# Fitting an antibody to a strand and its loops

How does an antibody grip a surface that is both greasy and polar? This site, on a cysteine-rich secretory protein family protein from Paracoccaceae, mixes aromatic and aliphatic side chains with basic residues and glycine-rich loops. Covering the hydrophobic parts pays, but any polar group stripped of water along the way needs a new partner.

The target: MLKQVLAGIFVAAMSLGATSVDANSARDVAQLTNTYRANHGLPPLKVSSLLERVAAKHGKDMYRHGYFSHKGSDGSRVSQRARRSGYRYCYIAENIAMGHRSPNEVLKGWINSRPHRKTLLTKNAAEIGVIREKGDIWVMVVGQPGC

The starting antibody Fv: VH: QVQLVQSGAEVKKPGSSVKVSCKASGGIIRNLLISWVRQAPGQGLEWMGWILPKLVGYNYAQKFQGRVIITADESSNTAYMELNSLKSEDTAVYYCAKALEDYDPNGRKIIILAYDIWGQGTMVTVSS VL: DIVLTQTPLSLPVSLGDQASISCRSSQSLVLPNGITKLHWYLQKPGQSPKLLIYKVSNRFSGVPDRFSGSGSGTDFTLKISRVEAEDLGVYFCSQDFRLENVTFGAGTKLELK

Predicted starting complex, target first:
């Protein structure tokens, strides 16, 4: 009686890309923001890679320097950070959050805060960039380019 | 001056939940970073998490993730800590505490989780 | 989690003695901007903790100058130059190197001989 032990083919599952839960989560927030805007009769905000970079630099700065504030470690506000990154704007605004572990949670937190909700529903912006950084730090920047 | 006044002692059965309140006066809860810290009888201090409503921020200690919910109600100027699925090991005094406002060398406000104002504590006893 | 190890766990003293309490961190508490995230508290029996020292060496408002903090990196010390009766209780160090992880030392009981 010959027992064939099938040597299990070890298939190394190659990750064809790094798991980008944070990048996907940030883009999901942009989509949920646009859904919320549509429910209020507002046009969608277009994702801007430049605003994503503006958001990412601030998120990384907060994580590295152990602080949570709209003011950067160098004292900068979102307006100065956007200009330094080459984003020419008529309007710029920023929402931050920390501790939320899903896109729905962070958006709910911003909706339930009147100043943050106003940023989500601004009529003055056309573009959005969102990032999720280490430490569950969220940064959203909205802007109107072309000035 | 900010003061924090907590709800009274509670006796709970295992598997139930508790919600402790922390009412602020002399300050607006929205602008305060409130942490929750507990102390089991005869033991040291254990951080549970914090909330900062103004910046839409909170964090939970990993040990309590999934069991703790920290909230703030601006209309009542009150923070809350809810701990679910209680066990006998959750028997402790639960404190709320306000983080110190501190400043960087440029005179700008920064967060330091050093607690300058504490509530009086709430004893929660979990027994069958 | 960052572990803070306090020594001694019990420190018997006579009034008027100098006292020294050690806190050792399992990793450096110094942020890139040079701020060191270590703090000290006193808890008297039946009371809430009270802040004594923040960022290693800054005395909190109303704390007598007989209390001093020092140290660097991973090794920190709280000193009391002349112990008074009101100083008796349990001393805790704490750290907030990251905003998502706050820990405390186990405590040092300062008590009369």
């Amino acid at each position: 009686m010959l027992k064939q032990v099938l040597a299990g083919i070890f298939v190394a599952a190659m990750s064809l890309g790094a798991t980008s839960v944070d990048a996907n989560s940030a883009r999901d927030v942009a989509q949920l923001t646009n859904t919320y805007r549509a429910n209020h009769g507002l046009p969608p905000l277009k994702v801007s890679s430049l605003l994503e970079r503006v958001a990412a630099k601030h998120g990384k700065d907060m994580y590295r320097h152990g602080y949570f504030s709209h003011k950067g470690s160098d004292g900068s506000r979102v307006s100065q950070r956007a200009r330094r990154s080459g984003y020419r704007y008529c309007y710029i605004a920023e929402n931050i959050a920390m501790g939320h572990r899903s896109p729905n949670e962070v958006l709910k937190g911003w909706i339930n805060s009147r100043p943050h909700r106003k940023t989500l529903l601004t009529k003055n912006a056309a573009e959005i960039g969102v990032i999720r950084e280490k430490g569950d730090i969220w940064v959203m920047v909205v802007g109107q380019p072309g000035c | 001056q900010v003061q924090l006044v907590q709800s009274g002692a509670e006796v709970k059965k295992p598997g139930s939940s508790v919600k402790v309140s922390c009412k602020a006066s002399g300050g607006i809860i929205r602008n305060l970073l409130i942490s929750w810290v507990r102390q089991a009888p005869g033991q040291g201090l254990e951080w549970m998490g914090w909330i900062l409503p103004k910046l839409v921020g909170y964090n939970y200690a990993q040990k309590f993730q999934g069991r703790v919910i920290i909230t703030a109600d601006e209309s009542s100027n009150t923070a809350y800590m809810e701990l679910n699925s209680l066990k006998s090991e959750d028997t402790a005094v639960y404190y709320c505490a306000k983080a110190l406002e501190d400043y960087d060398p440029n005179g700008r406000k920064i967060i330091i989780l050093a607690y300058d104002i504490w509530g009086q504590g709430t004893m929660v006893t979990v027994s069958s | 989690d960052i572990v803070l190890t306090q020594t001694p766990l019990s420190l018997p003293v006579s009034l008027g003695d100098q006292a020294s309490i050690s806190c050792r961190s399992s990793q450096s508490l110094v942020l890139p901007n040079g701020i060191t995230k270590l703090h000290w508290y006193l808890q008297k029996p039946g009371q809430s903790p009270k802040l004594l020292i923040y960022k290693v060496s800054n005395r909190f408002s109303g704390v007598p100058d007989r209390f001093s903090g020092s140290g660097s990196g991973t090794d920190f010390t709280l000193k009391i130059s002349r112990v008074e009766a009101e100083d008796l209780g349990v001393y805790f160090c704490s750290q907030d190197f990251r905003l998502e992880n706050v820990t405390f030392g186990a405590g040092t009981k300062l008590e009369l001989k």

Nothing here has been tested at the bench: the structures and the effects on binding are all computed. Numbering runs sequentially along each chain. Binder residues are marked heavy or light, and the rest belong to the target. Each mutant is built on and compared with the current lead, which at first is the starting design.

## Heavy G57Y and light P32G

True or false: heavy G57Y with light P32G boosts predicted affinity? False; it falls sharply.

In the current lead, heavy Gly57 in CDR-H2 only grazes Phe68 and Met98, while light Pro32 in CDR-L1 rests against Arg64 and His65. The mutant cannot be placed reliably on the target. Tyrosine may crowd the first spot, or glycine may loosen the loop at the second, but the pair cannot tell us which.

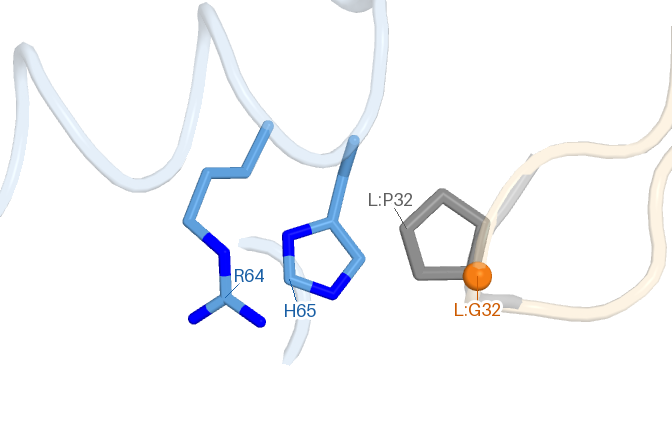
Light P32G near Arg64 and His65, with the mutant laid onto the earlier pose, the old side chain in gray, the new in orange and target residues in blue. These views use one predicted model apiece and draw its polar contacts as dashes; the text goes by what most predictions agree on, which may be fewer bonds.

## Heavy Y58G

How does heavy Y58G affect recognition of the target? In the model, it suffers badly.

Heavy Tyr58 in CDR-H2 lies against Gly99 and His100, hydrogen-bonds to Glu105, and pairs its backbone with Met98 and Gly99. Glycine keeps the backbone pairing but loses the rest, which suggests that backbone alone is not enough here. Heavy Arg30 also loses its hydrogen bond to Ser113, and light Leu99 leaves Gly66.

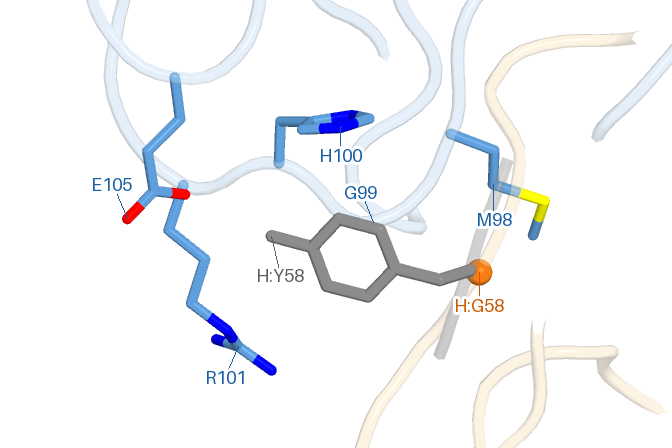
Heavy Y58G with Met98, Gly99, His100, Arg101 and Glu105.

## Heavy G57S and I111T

Is it true that heavy G57S with heavy I111T binds more poorly than the current lead? Yes, far more poorly, by prediction.

Locally, both look attractive. Heavy Ser57 sits against Phe68 and Met98 and hydrogen-bonds to the Met98 backbone. In CDR-H3, heavy Thr111 trades isoleucine's packing on Phe68 for contact with Tyr67 and a hydrogen bond to the Phe68 backbone. Light Lys37 gains a bond to the Gly66 backbone.

But heavy Val56 loses its contact with Ala97 and its backbone pairing with Met98, and the heavy Arg30 bond goes too. Serine may be displacing its neighbor, though this mutant does not isolate it.

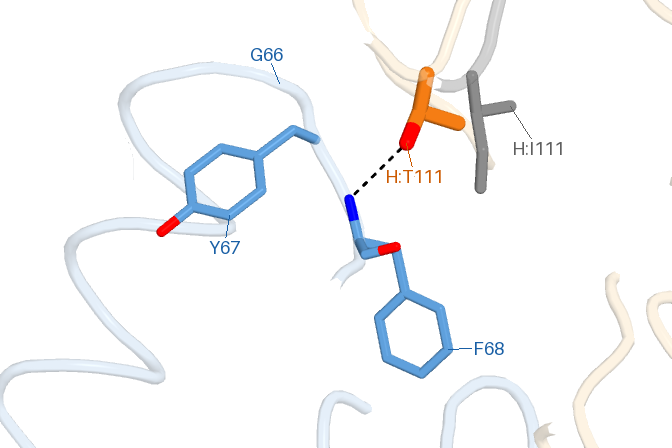
Heavy I111T with Gly66, Tyr67 and Phe68.

## Heavy L55G

Briefly, what does heavy L55G do to predicted binding? It impairs it.

Heavy Leu55 in CDR-H2 leans on the ring of Phe68. Glycine merely brushes Phe68, Ile96, Ala97 and His116, probably leaving this largely hydrophobic patch underfilled.

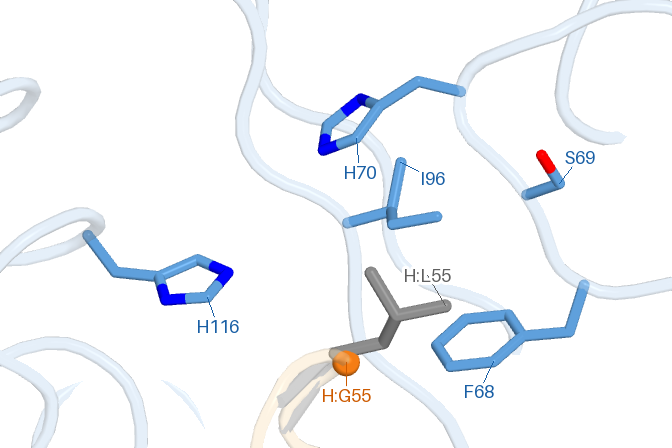
Heavy L55G with Phe68, Ser69, His70, Ile96 and His116.

## Heavy N59L

Is predicted binding better after heavy N59L, or not? It is much worse.

Heavy Asn59 in CDR-H2 only skims Met98 and Gly99. Leucine packs against Met98, seemingly a good match, while light Pro32 loses touch with Arg64. These modest changes do not explain so large a drop.

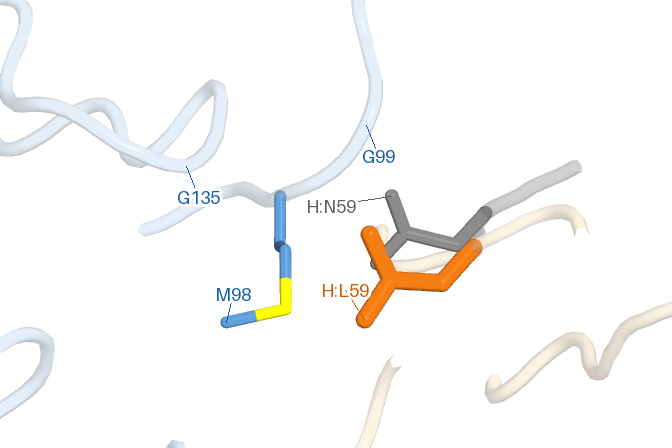
Heavy N59L with Met98, Gly99 and Gly135.

## Light R98V

True or false: light R98V raises predicted affinity? False; it drops a long way.

Light Arg98 in CDR-L3 lies against Tyr63, in a helix, and hydrogen-bonds to its backbone. With valine, the model finds no dependable pose. A short, branched side chain has neither arginine's reach nor its hydrogen-bond donors, so an anchor is probably lost.

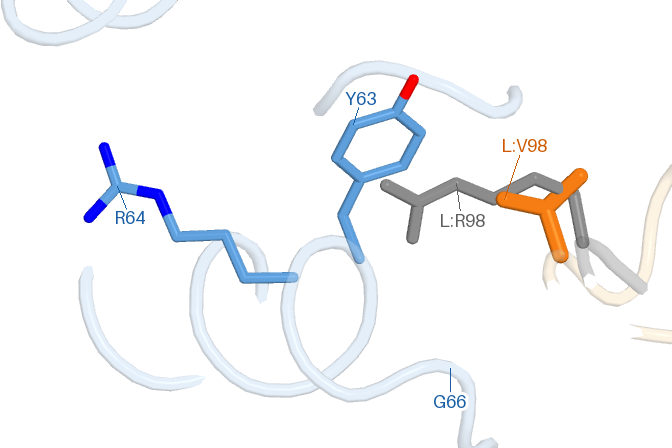
Light R98V with Tyr63, Arg64 and Gly66.

## Heavy Y58F

What happens to recognition with heavy Y58F? It is predicted to improve, and this mutant becomes the current lead.

Phenylalanine keeps the ring against Gly99 and His100, and the backbone pairing with Met98. The hydrogen bonds to Glu105 and Gly99 disappear, as does the one from heavy Arg30 to Ser113. Set beside Y58G, this points to the ring as the useful part. The hydroxyl may cost more to desolvate than it repays, but the contacts alone do not explain the gain.

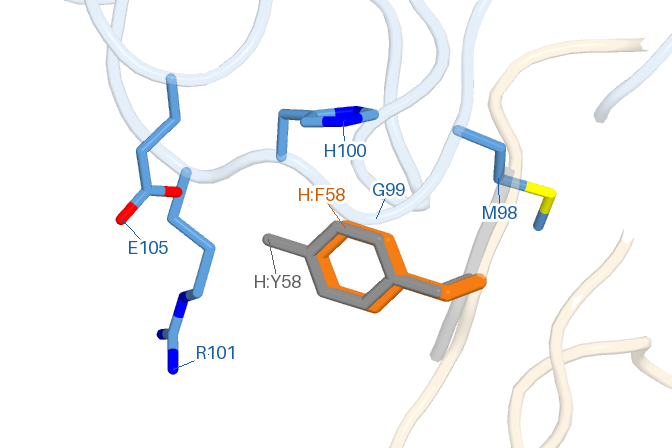
Heavy Y58F with Met98, Gly99, His100, Arg101 and Glu105.

## Heavy V56F

Does heavy V56F bind more poorly than the current lead? Yes, the prediction is far poorer.

Heavy Val56 in CDR-H2 nestles among Ala97, Gly109, Trp110 and His116, with its backbone paired to Met98. The phenylalanine mutant has no trustworthy pose. This recess between strand and helices probably fits valine but lacks room for a ring.

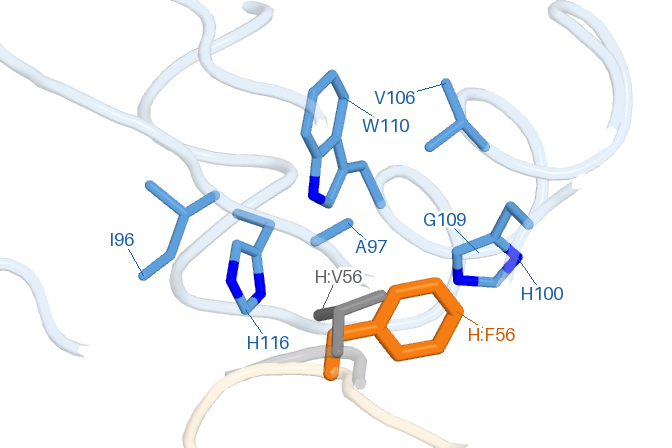
Heavy V56F with Ile96, Ala97, His100, Val106, Gly109, Trp110 and His116.

## Heavy K109T

In short, what is the effect of heavy K109T? Predicted binding is about the same, so the current lead stays.

Neither lysine nor threonine at this CDR-H3 position makes lasting contact with the target, which fits the flat result.

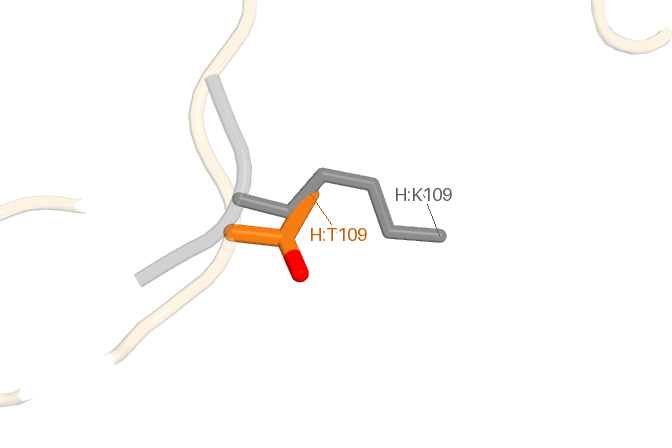
Heavy K109T, with no target residue close enough to draw.

## Heavy I111T

Is predicted binding better after heavy I111T alone? Better, yes, and the mutation joins Y58F in the current lead.

Before the change, heavy Ile111 no longer holds a steady contact. Threonine settles against Tyr67 and hydrogen-bonds to the Phe68 backbone, although heavy Arg108 loses its packing on Lys71, a like-charged neighbor. With both a methyl and a hydroxyl, threonine seems suited to a loop offering an aromatic ring beside open backbone. This also casts suspicion on G57S in the earlier pair, though the background has since changed.

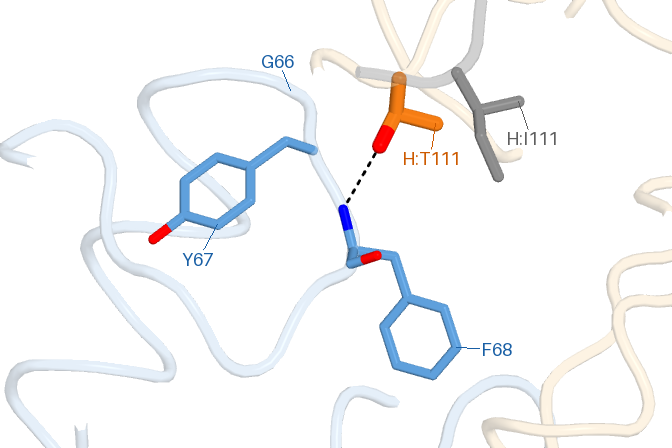
Heavy I111T with Gly66, Tyr67 and Phe68.

## Heavy K109T and light L31N

True or false: heavy K109T with light L31N boosts predicted affinity? True, and both mutations carry forward into the current lead.

Where heavy Lys109 has no stable partner, threonine now lies against Tyr67 and Lys71 and hydrogen-bonds to the backbone of Lys71 and Gly72. In CDR-L1, light Leu31 packs against His65, whereas asparagine only brushes Arg64, His65 and Gly66.

Since K109T was neutral earlier, heavy Thr111 may be positioning the loop for it, or light Asn31 may be helping. Neither mutation is tested alone on this background, so the credit stays with the pair.

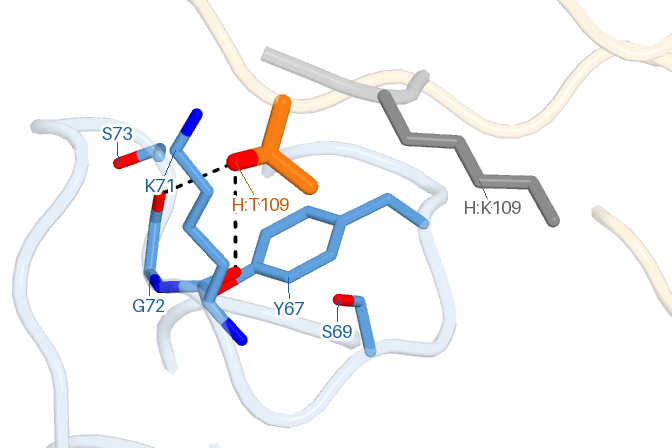
Heavy K109T with Tyr67, Ser69, Lys71, Gly72 and Ser73, the old binder laid onto the new pose.

## Light N33T

How well does the light N33T mutant recognize the target? Essentially as well as before, by prediction, and the mutation is not kept.

Light Asn33 in CDR-L1 hardly reaches His65, while threonine packs against it. The extra contact apparently adds little.

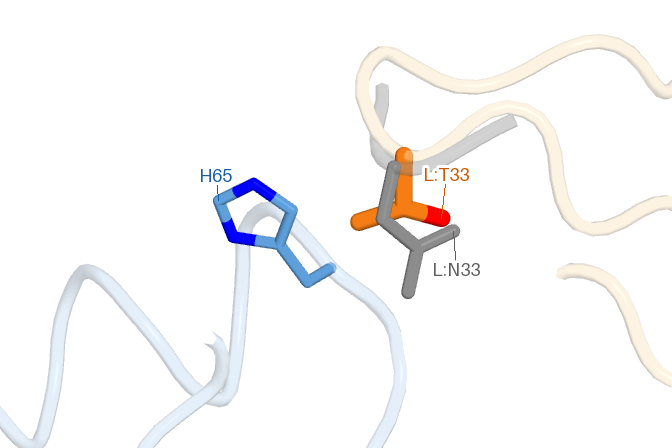
Light N33T with His65.

## Heavy L55A

Is the heavy L55A mutant a weaker binder than the current lead? Yes, it is predicted to be much weaker.

Heavy Leu55 by now covers both Phe68 and Ile96. Alanine still touches Phe68 but loses Ile96. As with glycine, the likely problem is too little hydrophobic bulk. The two are compared with different leads, so the larger drop need not mean alanine is worse than glycine.

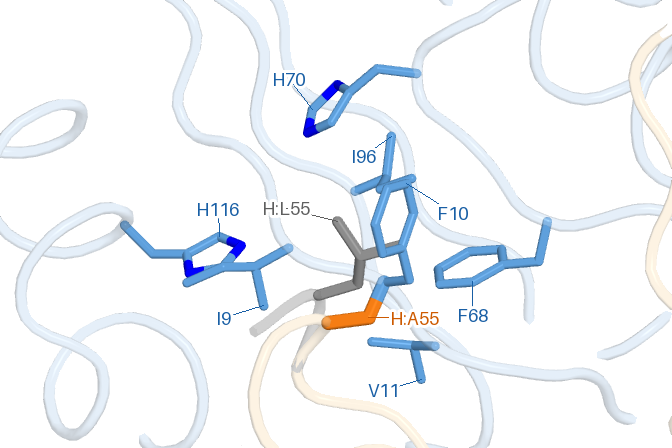
Heavy L55A with Ile9, Phe10, Val11, Phe68, His70, Ile96 and His116.

## Heavy G57R

Briefly, what does heavy G57R do to predicted binding? It impairs it severely.

Heavy Gly57 sits just off Phe68 and Met98, and arginine there leaves the model without a convincing pose. This mutant isolates the position. There may be no room for a side chain, or the loop may need a backbone shape that only glycine adopts easily.

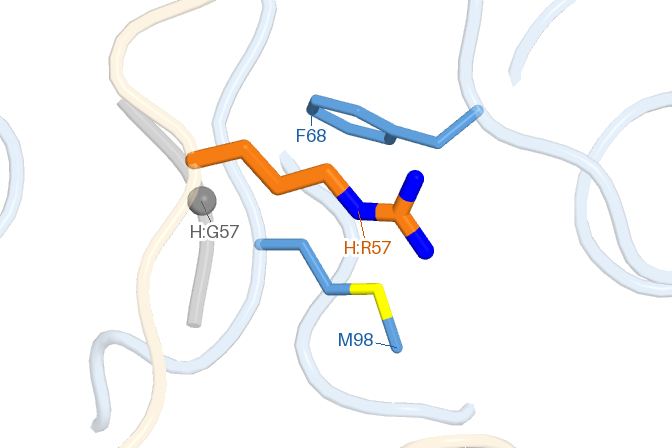
Heavy G57R with Phe68 and Met98.

## Heavy G57N and N59T

Is predicted binding better after heavy G57N with heavy N59T? No, it is far worse.

Heavy Gly57 makes glancing contact with Phe68 and Met98, and heavy Asn59 with Met98. Replacing both gives no reliable pose. The result agrees with the other mutants at both positions, so either change could be responsible.

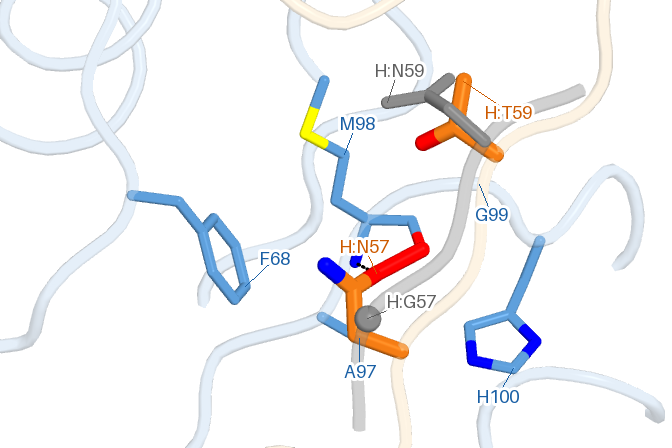
Heavy G57N and N59T with Phe68, Ala97, Met98, Gly99 and His100.

## The resulting design

The best design carries heavy Y58F, K109T and I111T with light L31N. It is predicted to bind far better than the start, and its interface is modelled with confidence.

Its sequence: VH: QVQLVQSGAEVKKPGSSVKVSCKASGGIIRNLLISWVRQAPGQGLEWMGWILPKLVGFNYAQKFQGRVIITADESSNTAYMELNSLKSEDTAVYYCAKALEDYDPNGRTITILAYDIWGQGTMVTVSS VL: DIVLTQTPLSLPVSLGDQASISCRSSQSLVNPNGITKLHWYLQKPGQSPKLLIYKVSNRFSGVPDRFSGSGSGTDFTLKISRVEAEDLGVYFCSQDFRLENVTFGAGTKLELK

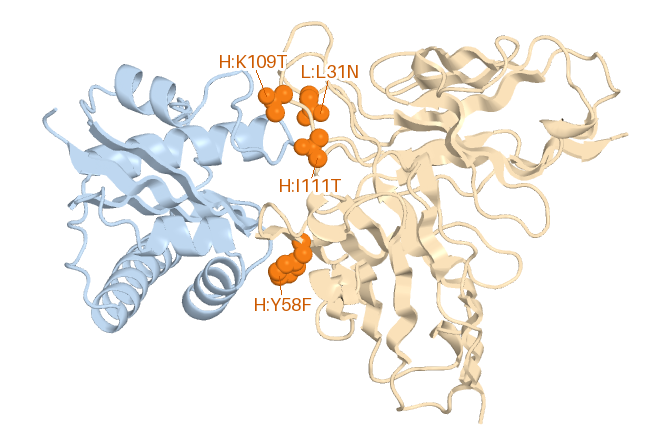
The whole final complex, with the target in pale blue, the binder in pale orange and side chains that differ from the start as orange spheres.

## What this target wants

The predictions favor a closely fitted, hydrophobic CDR-H2 along the strand from Ile96 to Met98. That means leucine's bulk at heavy 55 over Phe68 and Ile96, a compact valine at heavy 56 beside Trp110, and an aromatic ring at heavy 58 against Gly99 and His100, preferably phenylalanine. Heavy 56 and 58 also pair their backbones with Met98, while heavy Trp50 covers Phe68 and Met98.

Along the loop from Tyr67 to Gly72, they favor small side chains that can both pack and hydrogen-bond to backbone: threonine at heavy 111 and, alongside light Asn31, at heavy 109. At Tyr63 they favor the long, polar reach of light Arg98.

They argue against shrinking heavy 55, stripping the ring from heavy 58, enlarging heavy 56 or shortening light 98 to valine. Heavy Gly57 and Asn59 are also best left alone: they make little contact, yet every mutant that changes either is predicted to bind far worse.